# A minibinder for a PD(D/E)XK endonuclease domain-containing protein from a Chloroflexota bacterium

Target sequence: MAEDRPQVDPGPGRRTNTIGHPVERMLNASARDILDALENGFRARADLKGKLAELFMSRHLDGLQRDDVIDHYHWFDQDGVPDFTIWFTDGTMIQLEMKNVRSGTGPLRAETQKTRASRGDPMSRYYRVDHFEIIGACLFNATGRWDYVFARSTDLLRLATDPDYLATMQPIDPAIKHPWYRTLAEVRGIA

Starting binder: NDEIYLILINAHKERKKDTKGLSEEKQKKFFKLFRKLMKLALKNGNVEETKKMFEKFLKKVKSA

Backbone model:
């Protein structure tokens, strides 16, 4: 037959085994297929940026563990649970929430609002101030680099109608000053 | 195992709350015990045993 070079396998059909990245096997799609899909998907890329900010934070925490700064950490992927729980060697524990900054045409800010509300409860989109101890704001959208600034939840702006909740937008001074700090040690007050 | 970590988080918070009025030496003693039990729970990976272990631990803290 003269059609000896048609593309009959859209990618994952050639995965006869355990070769390839676990995500490629999970999705039954090649890495290129996944990247091509993300090229035409703003919301998907925004979600990916959030996950990359978490991934690079996890690698930083791995380094802190090797340096005996932290005892260990856990990276949650569960709604209603902060992204990281970190046990420090000094006996303290923090829960860390990760957010990417927004910069657009307005001031640099972190959006402290959940992606969606629980059914029937509009207040469920707000973070309670005691939901986490520290927010890590990833600066990628402003700088093109996977850098972070940190703030204590108790130092963030509160919702005007209920101070037990955080305001939905937290400004970040470009000079990076209180309540924002460049390292976990600084925001914890031990640097 | 996320469930074990949720047990550890709760136990950490309850220990801190319940030891707040104790001497610094007793608070440090309960923290050391917590850390030992945490490492054992993570090594064993058993949710039911972890629940029982930390229930017993927190009962000891409350009775102190």
């Amino acid at each position: 037959m003269a059609e000896d070079r048609p593309q009959v396998d859209p990618g994952p059909g050639r995965r006869t085994n355990t070769i390839g990245h676990p995500v490629e096997r999970m999705l039954n799609a090649s890495a290129r297929d996944i990247l091509d899909a993300l090229e035409n998907g703003f919301r998907a890329r925004a979600d990916l940026k959030g996950k990359l900010a978490e991934l690079f934070m996890s690698r930083h925490l791995d380094g802190l563990q090797r340096d005996d700064v932290i005892d260990h950490y856990h990276w949650f992927d569960q709604d209603g649970v902060p992204d990281f729980t970190i046990w420090f060697t000094d006996g303290t524990m923090i829960q860390l929430e990760m957010k990417n900054v927004r910069s657009g045409t307005g001031p640099l800010r972190a959006e402290t609002q959940k992606t969606r509300a629980s059914r029937g409860d509009p207040m469920s989109r707000y973070y309670r101030v005691d939901h986490f101890e520290i927010i890590g704001a990833c600066l990628f959208n402003a700088t093109g680099r996977w850098d972070y600034v940190f703030a204590r939840s108790t130092d963030l702006l509160r919702l005007a109608t209920d101070p037990d909740y955080l305001a939905t937008m937290q400004p970040i001074d470009p000079a990076i000053k209180h309540p924002w700090y460049r390292t976990l040690a600084e925001v914890r007050g031990i640097a | 195992n996320d469930e074990i970590y949720l047990i550890l988080i709760n136990a950490h918070k309850e220990r801190k709350k319940d030891t707040k009025g104790l001497s610094e030496e007793k608070q440090k003693k309960f923290f050391k015990l917590f850390r030992k039990l945490m490492k054992l729970a993570l090594k064993n990976g058993n949710v039911e045993e972890t629940k029982k272990m930390f229930e017993k631990f927190l009962k000891k803290v409350k009775s102190a």

All structures and effects on binding described here are computed, not measured.

## Helix 1 and the target's aromatic residues

With I9->V + D18->Y, the binder is predicted to bind about as well as before. In helix 1, I9 rests against target F76, T85, W87 and M93, whereas the shorter valine reaches only T85 and M93. Binder position 18 makes no lasting contact with either side chain, and binder R35 loses its salt bridge to target D71. The starting design remains the running best.

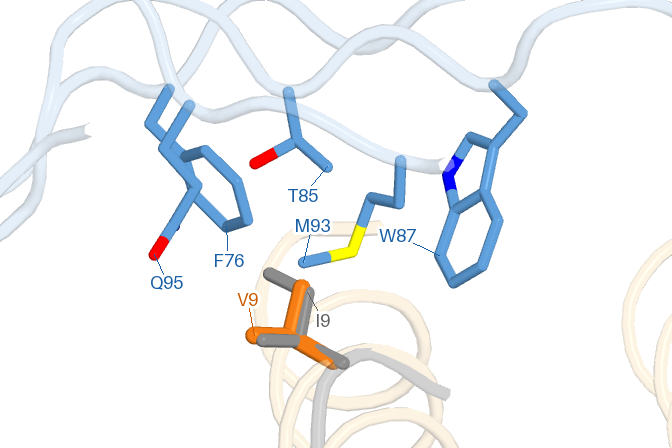
I9->V near target F76, T85, W87 and M93, with the old side chain gray, the new one orange and the target's residues blue. Each close-up shows one of several predicted models, with close polar atoms joined by dashes; the description keeps to bonds found in a majority of the models.

In the calculations, Y5->H appears to boost binding greatly. The tyrosine lies against target H72, H74, F76 and W87. Histidine touches only H74 and F76, but adds a hydrogen bond to H74, so a smaller, polar ring probably suits this spot better. Binder H12 and F34 also settle against target W87, although binder I9 loses that contact and K13 slips off target M93. This mutant becomes the running best.

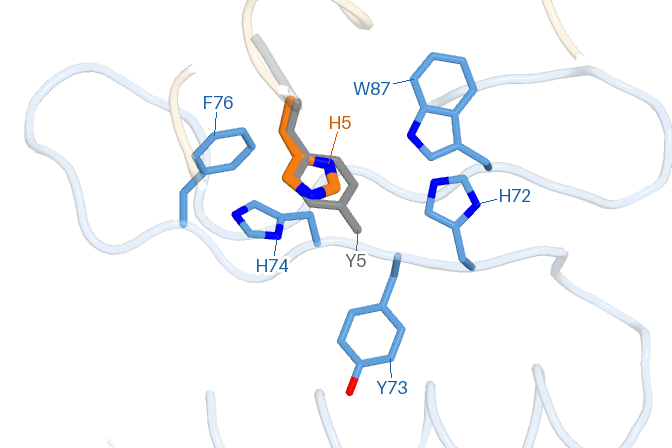
Y5->H beside target H72, H74, F76 and W87.

For D2->W + L6->V, the predicted effect is strongly unfavorable. Binder D2 hydrogen-bonds to target H74 and leans on F76, while tryptophan lies against Q78 instead. Binder L6 covers the target loop residues F76 and V81, and valine keeps neither contact. Binder M38 also leaves target H72. Either mutation could be responsible, and both are dropped.

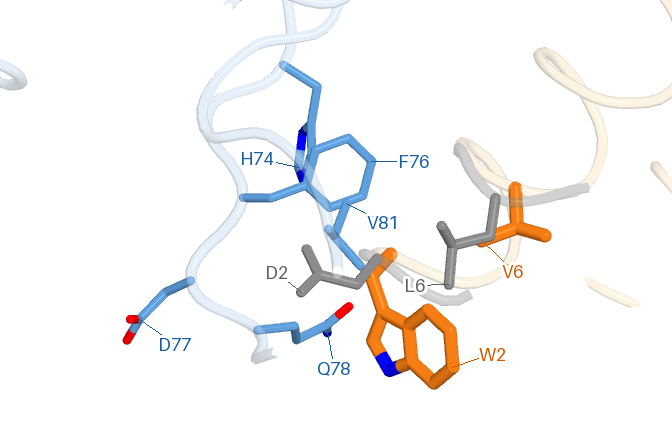
D2->W + L6->V with target H74, F76, Q78 and V81.

## Helix 2 and the surroundings of target W87

The L33->K mutant is likely to bind about as well as the running best. Neither side chain at this helix 2 position stays in contact with the target, which presumably explains why a charge is tolerated. L33 is retained.

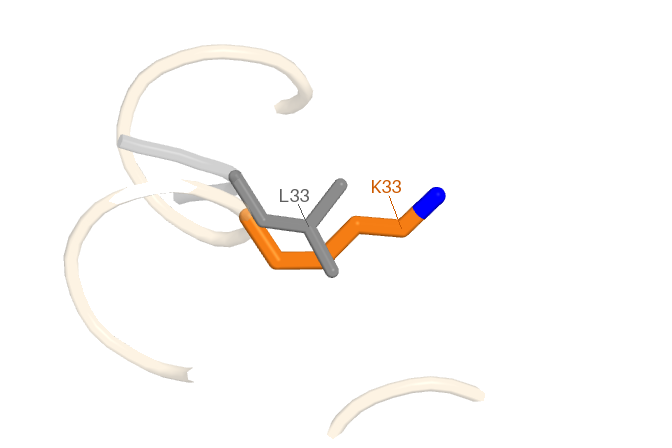
L33->K, with no target residue close enough to draw.

With H12->L + F34->I, predicted binding deteriorates sharply. In the running best, both binder rings lie against target W87, and H12 also touches M93. The mutant cannot be placed reliably on the target, so there are no new contacts to interpret. Losing both rings may leave W87 poorly supported, but the two effects cannot be separated, and neither mutation is kept.

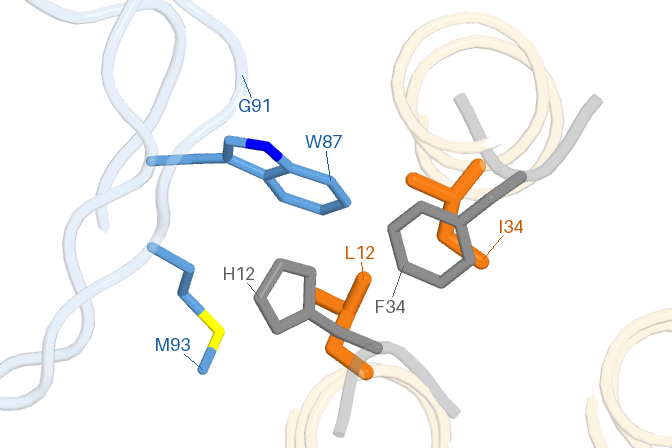
H12->L + F34->I near target W87, G91 and M93.

As for F34->Y, the binder is predicted to bind better. Tyrosine preserves the packing against target W87 and adds a hydrogen bond to it, plausibly through the new hydroxyl. Binder H5 gains a hydrogen bond to target H72, and both H5 and I9 now touch W87. Meanwhile, binder H12 loses target W87 and M38 loses target H72. The added polar contacts seem to outweigh these losses, and Y34 joins H5 in the running best.

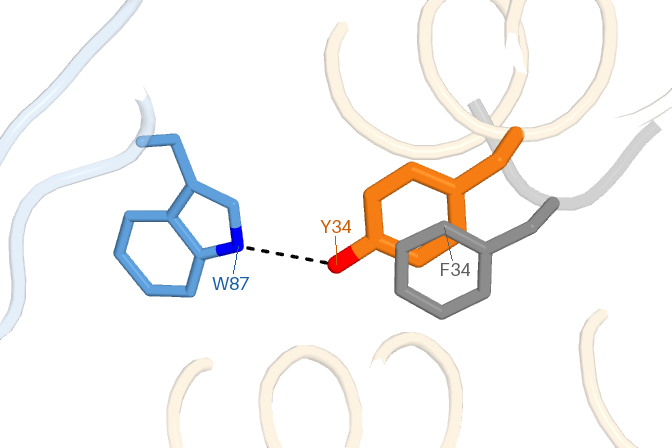
F34->Y next to target W87.

## The binding face of helix 1

On its own, I9->V appears to compromise binding in the calculations. Valine still reaches target T85, W87 and M93, but loses F76, as it does when paired with D18->Y. Isoleucine's extra carbon probably helps fill this largely hydrophobic patch. The earlier neutral result involves a different background and a second mutation, either of which might mask the cost. I9 stays.

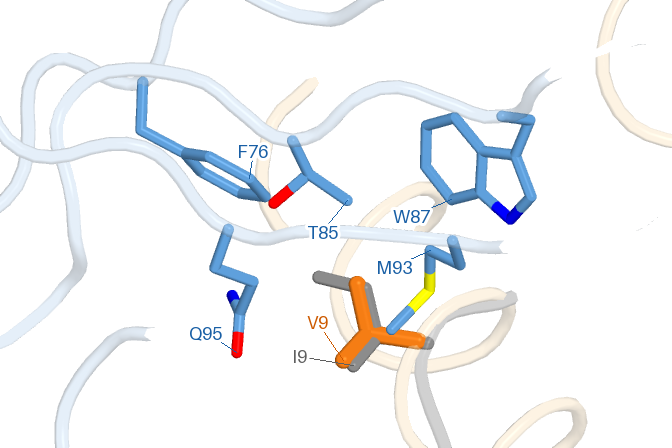
I9->V among target F76, T85, W87 and M93.

For K13->E, the prediction is essentially no effect. Binder K13 lies along target M93 and hydrogen-bonds to Q95, whereas glutamate only grazes M93. Since even a charge reversal is tolerated, the lysine's contacts probably contribute little. The running best is unchanged.

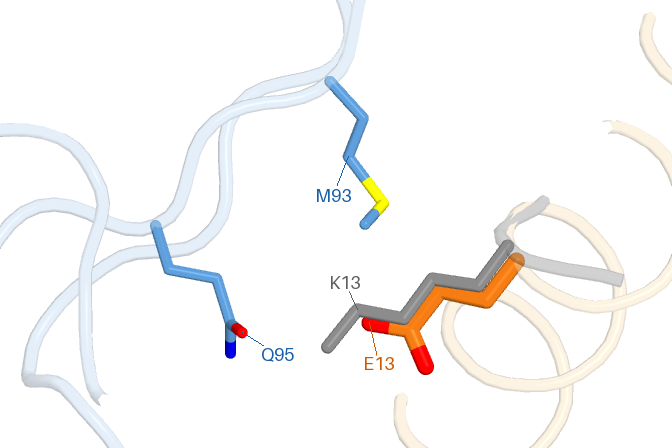
K13->E with target M93 and Q95.

The L8->R mutant is likely to bind far less avidly than the running best. Like leucine, arginine rests on target W87, and it also touches and hydrogen-bonds to H72. However, binder H5 loses its own hydrogen bond to H72 and its packing on W87, and binder Y34 loses its hydrogen bond to W87. The long, charged side chain seems to win its contacts at its neighbors' expense, and L8 is kept.

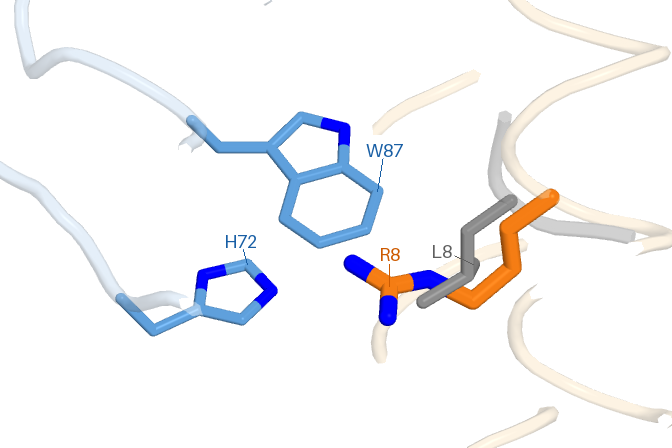
L8->R beside target H72 and W87.

## Target D71 and the strand around M93

With K20->A + M38->R, predicted binding improves. Binder position 20 has no persistent target contact before or after. In helix 2, arginine keeps the methionine's packing against target W87 and adds a salt bridge to D71. Binder Y34 retains its hydrogen bond to W87 but no longer packs there, and binder H12 loses contact with target T92.

Arginine suits a site with an aromatic ring beside an acid, so the salt bridge is a plausible explanation, though neither mutation is tested alone. Both enter the running best.

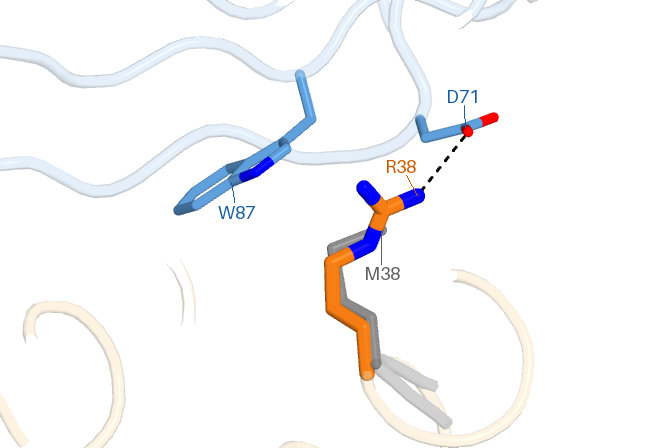
M38->R with target D71 and W87.

As for H12->W, the binder is expected to bind worse. Histidine touches target M93, while tryptophan spreads across G91, T92 and M93, and binder R35 also meets G91. But binder K13 comes off target M93, and Y34 loses its hydrogen bond to target W87. The bulky ring may shift the binder enough to cost more than it adds, so H12 stays.

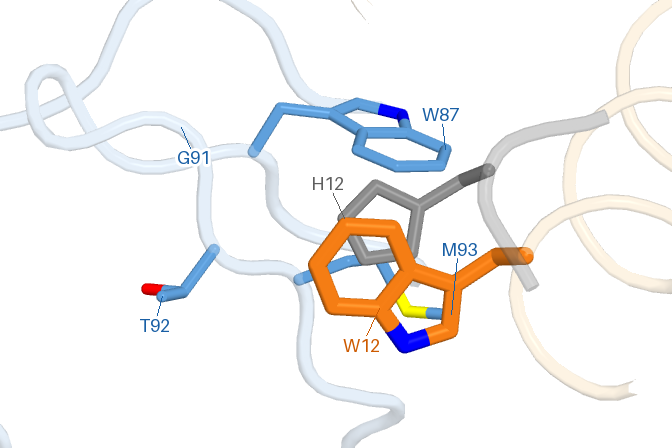
H12->W near target W87, G91, T92 and M93.

In the calculations, K13->R + R35->K appears neutral for binding. Binder R13 keeps the lysine's contacts with target M93 and Q95 and adds a salt bridge to E133. Binder R35 only brushes target D71 and T89, and K35 brushes just D71. The new salt bridge brings no evident net gain, consistent with position 13 tolerating glutamate too. Neither mutation is adopted.

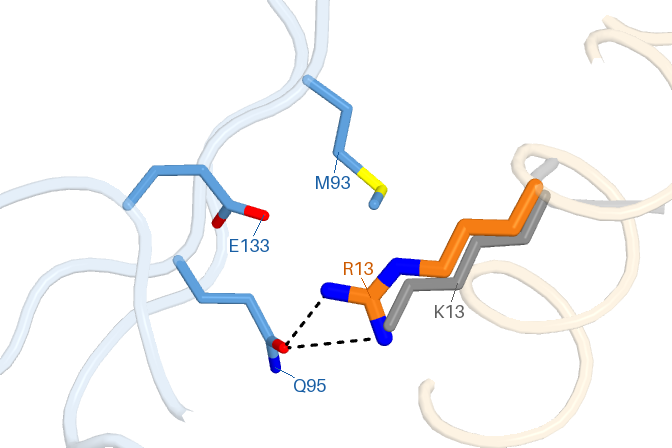
K13->R with target M93, Q95 and E133.

For K28->Q, no real effect on binding is predicted. This helix 2 position forms no stable target contact with either residue, so its charge seems unimportant. The running best keeps K28.

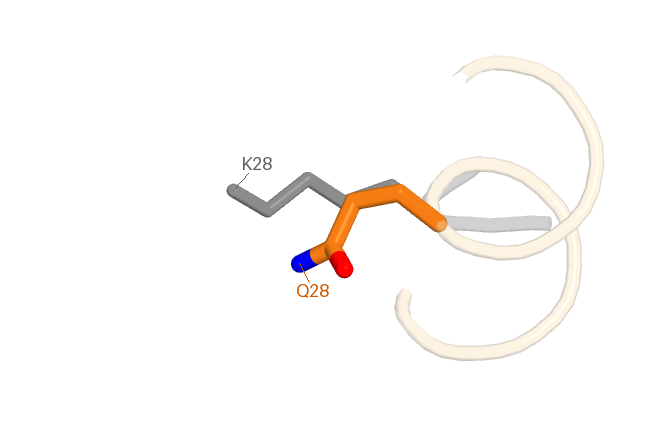
K28->Q, with no target residue near enough to show.

## Both helices at target W87

The L8->W mutant is likely to bind much more weakly than the running best. Binder L8 sits against target W87, but tryptophan hardly reaches it despite being larger. The indole probably cannot fit where leucine does, and it is not kept.

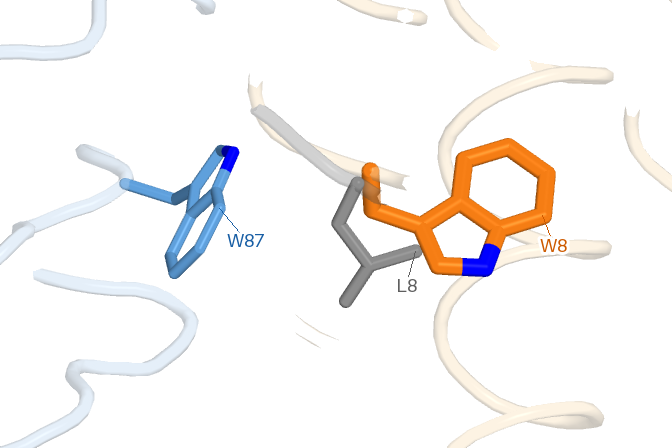
L8->W next to target W87.

With L8->F, predicted binding also deteriorates sharply. Phenylalanine loses the contact with target W87 and finds no lasting replacement. Arginine, tryptophan and phenylalanine differ in chemistry but are all larger than leucine, which suggests that space at binder position 8 is limited. L8 remains.

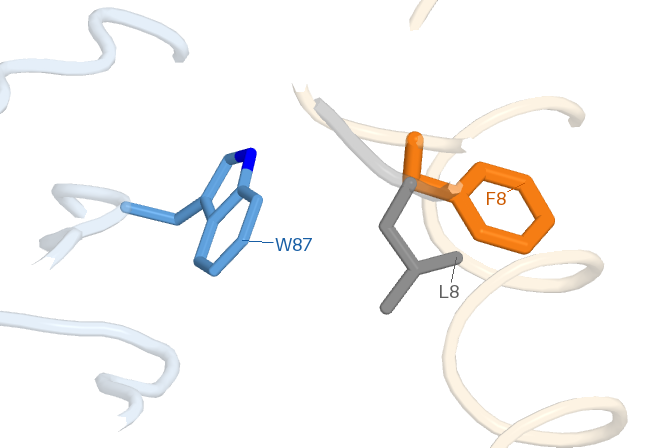
L8->F beside target W87.

As for Y34->M, the binder is modelled as binding worse. Methionine cannot reproduce the tyrosine's hydrogen bond to target W87 and makes no consistent target contact. Together with the gain from F34->Y, this points to the hydroxyl-bearing ring as the useful feature. Y34 stays.

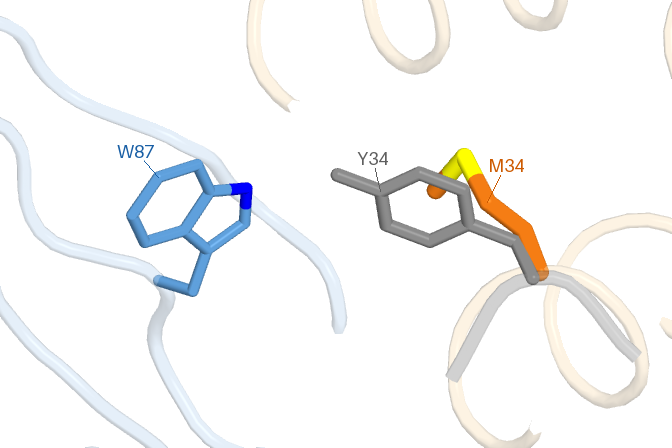
Y34->M near target W87.

In the calculations, I9->V + R35->K appears to compromise binding. Binder V9 again keeps target T85, W87 and M93 but loses F76, while position 35 goes from skimming target D71 and T89 to skimming D71 alone. Valine is the likelier cause, since it weakens predicted binding by itself and R35->K is part of a neutral pair above. Neither mutation is carried forward.

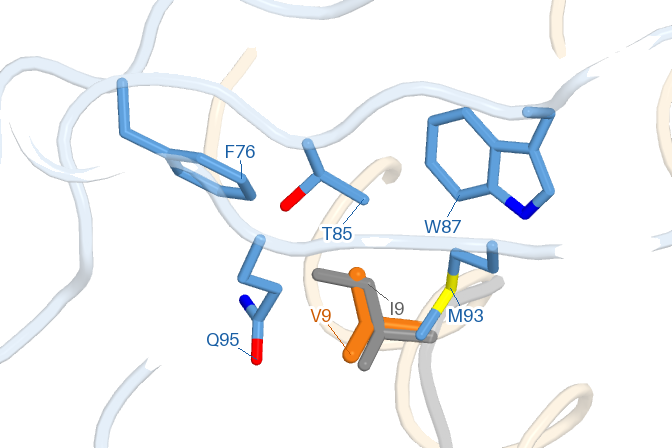
I9->V with target F76, T85, W87 and M93.

## What the target wants from a binder

The best design overall carries Y5->H + K20->A + F34->Y + M38->R. It has a confidently modelled interface and is predicted to bind far better than the starting design.

Final binder: NDEIHLILINAHKERKKDTAGLSEEKQKKFFKLYRKLRKLALKNGNVEETKKMFEKFLKKVKSA

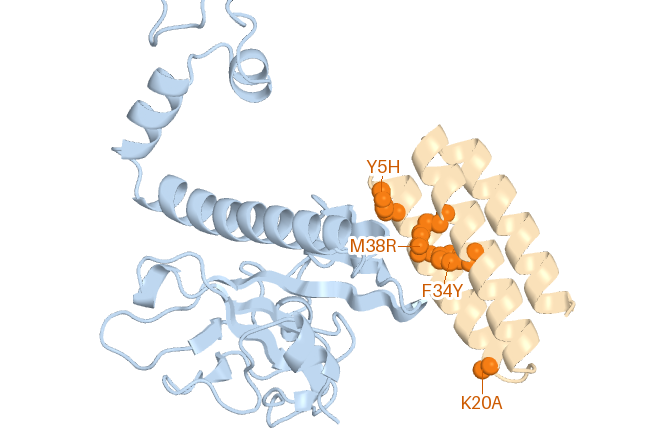
The final complex, with the target pale blue, the binder pale orange and the side chains that differ from the start as orange spheres.

The predictions favor a close fit around target W87, with polar contacts alongside it. On binder helix 1, they favor histidine at position 5 to hydrogen-bond with target H72 and H74, leucine at 8 against W87, and isoleucine at 9 to span F76, T85, W87 and M93. On helix 2, they favor tyrosine at 34 to hydrogen-bond with target W87. They probably also favor arginine at 38, which lies against W87 and pairs with D71, although it arrives together with A20.

Binder D2 and L6, which cover target H74, F76 and V81, look worth preserving, though they are only changed as a pair. Binder positions 13, 28 and 33 tolerate the substitutions tried. The predictions disfavor larger side chains at binder position 8, tryptophan at 12, shortening I9 and giving up the tyrosine at 34. Above all, they caution against gaining a new contact at the cost of the hydrogen bonds to target H72 and W87.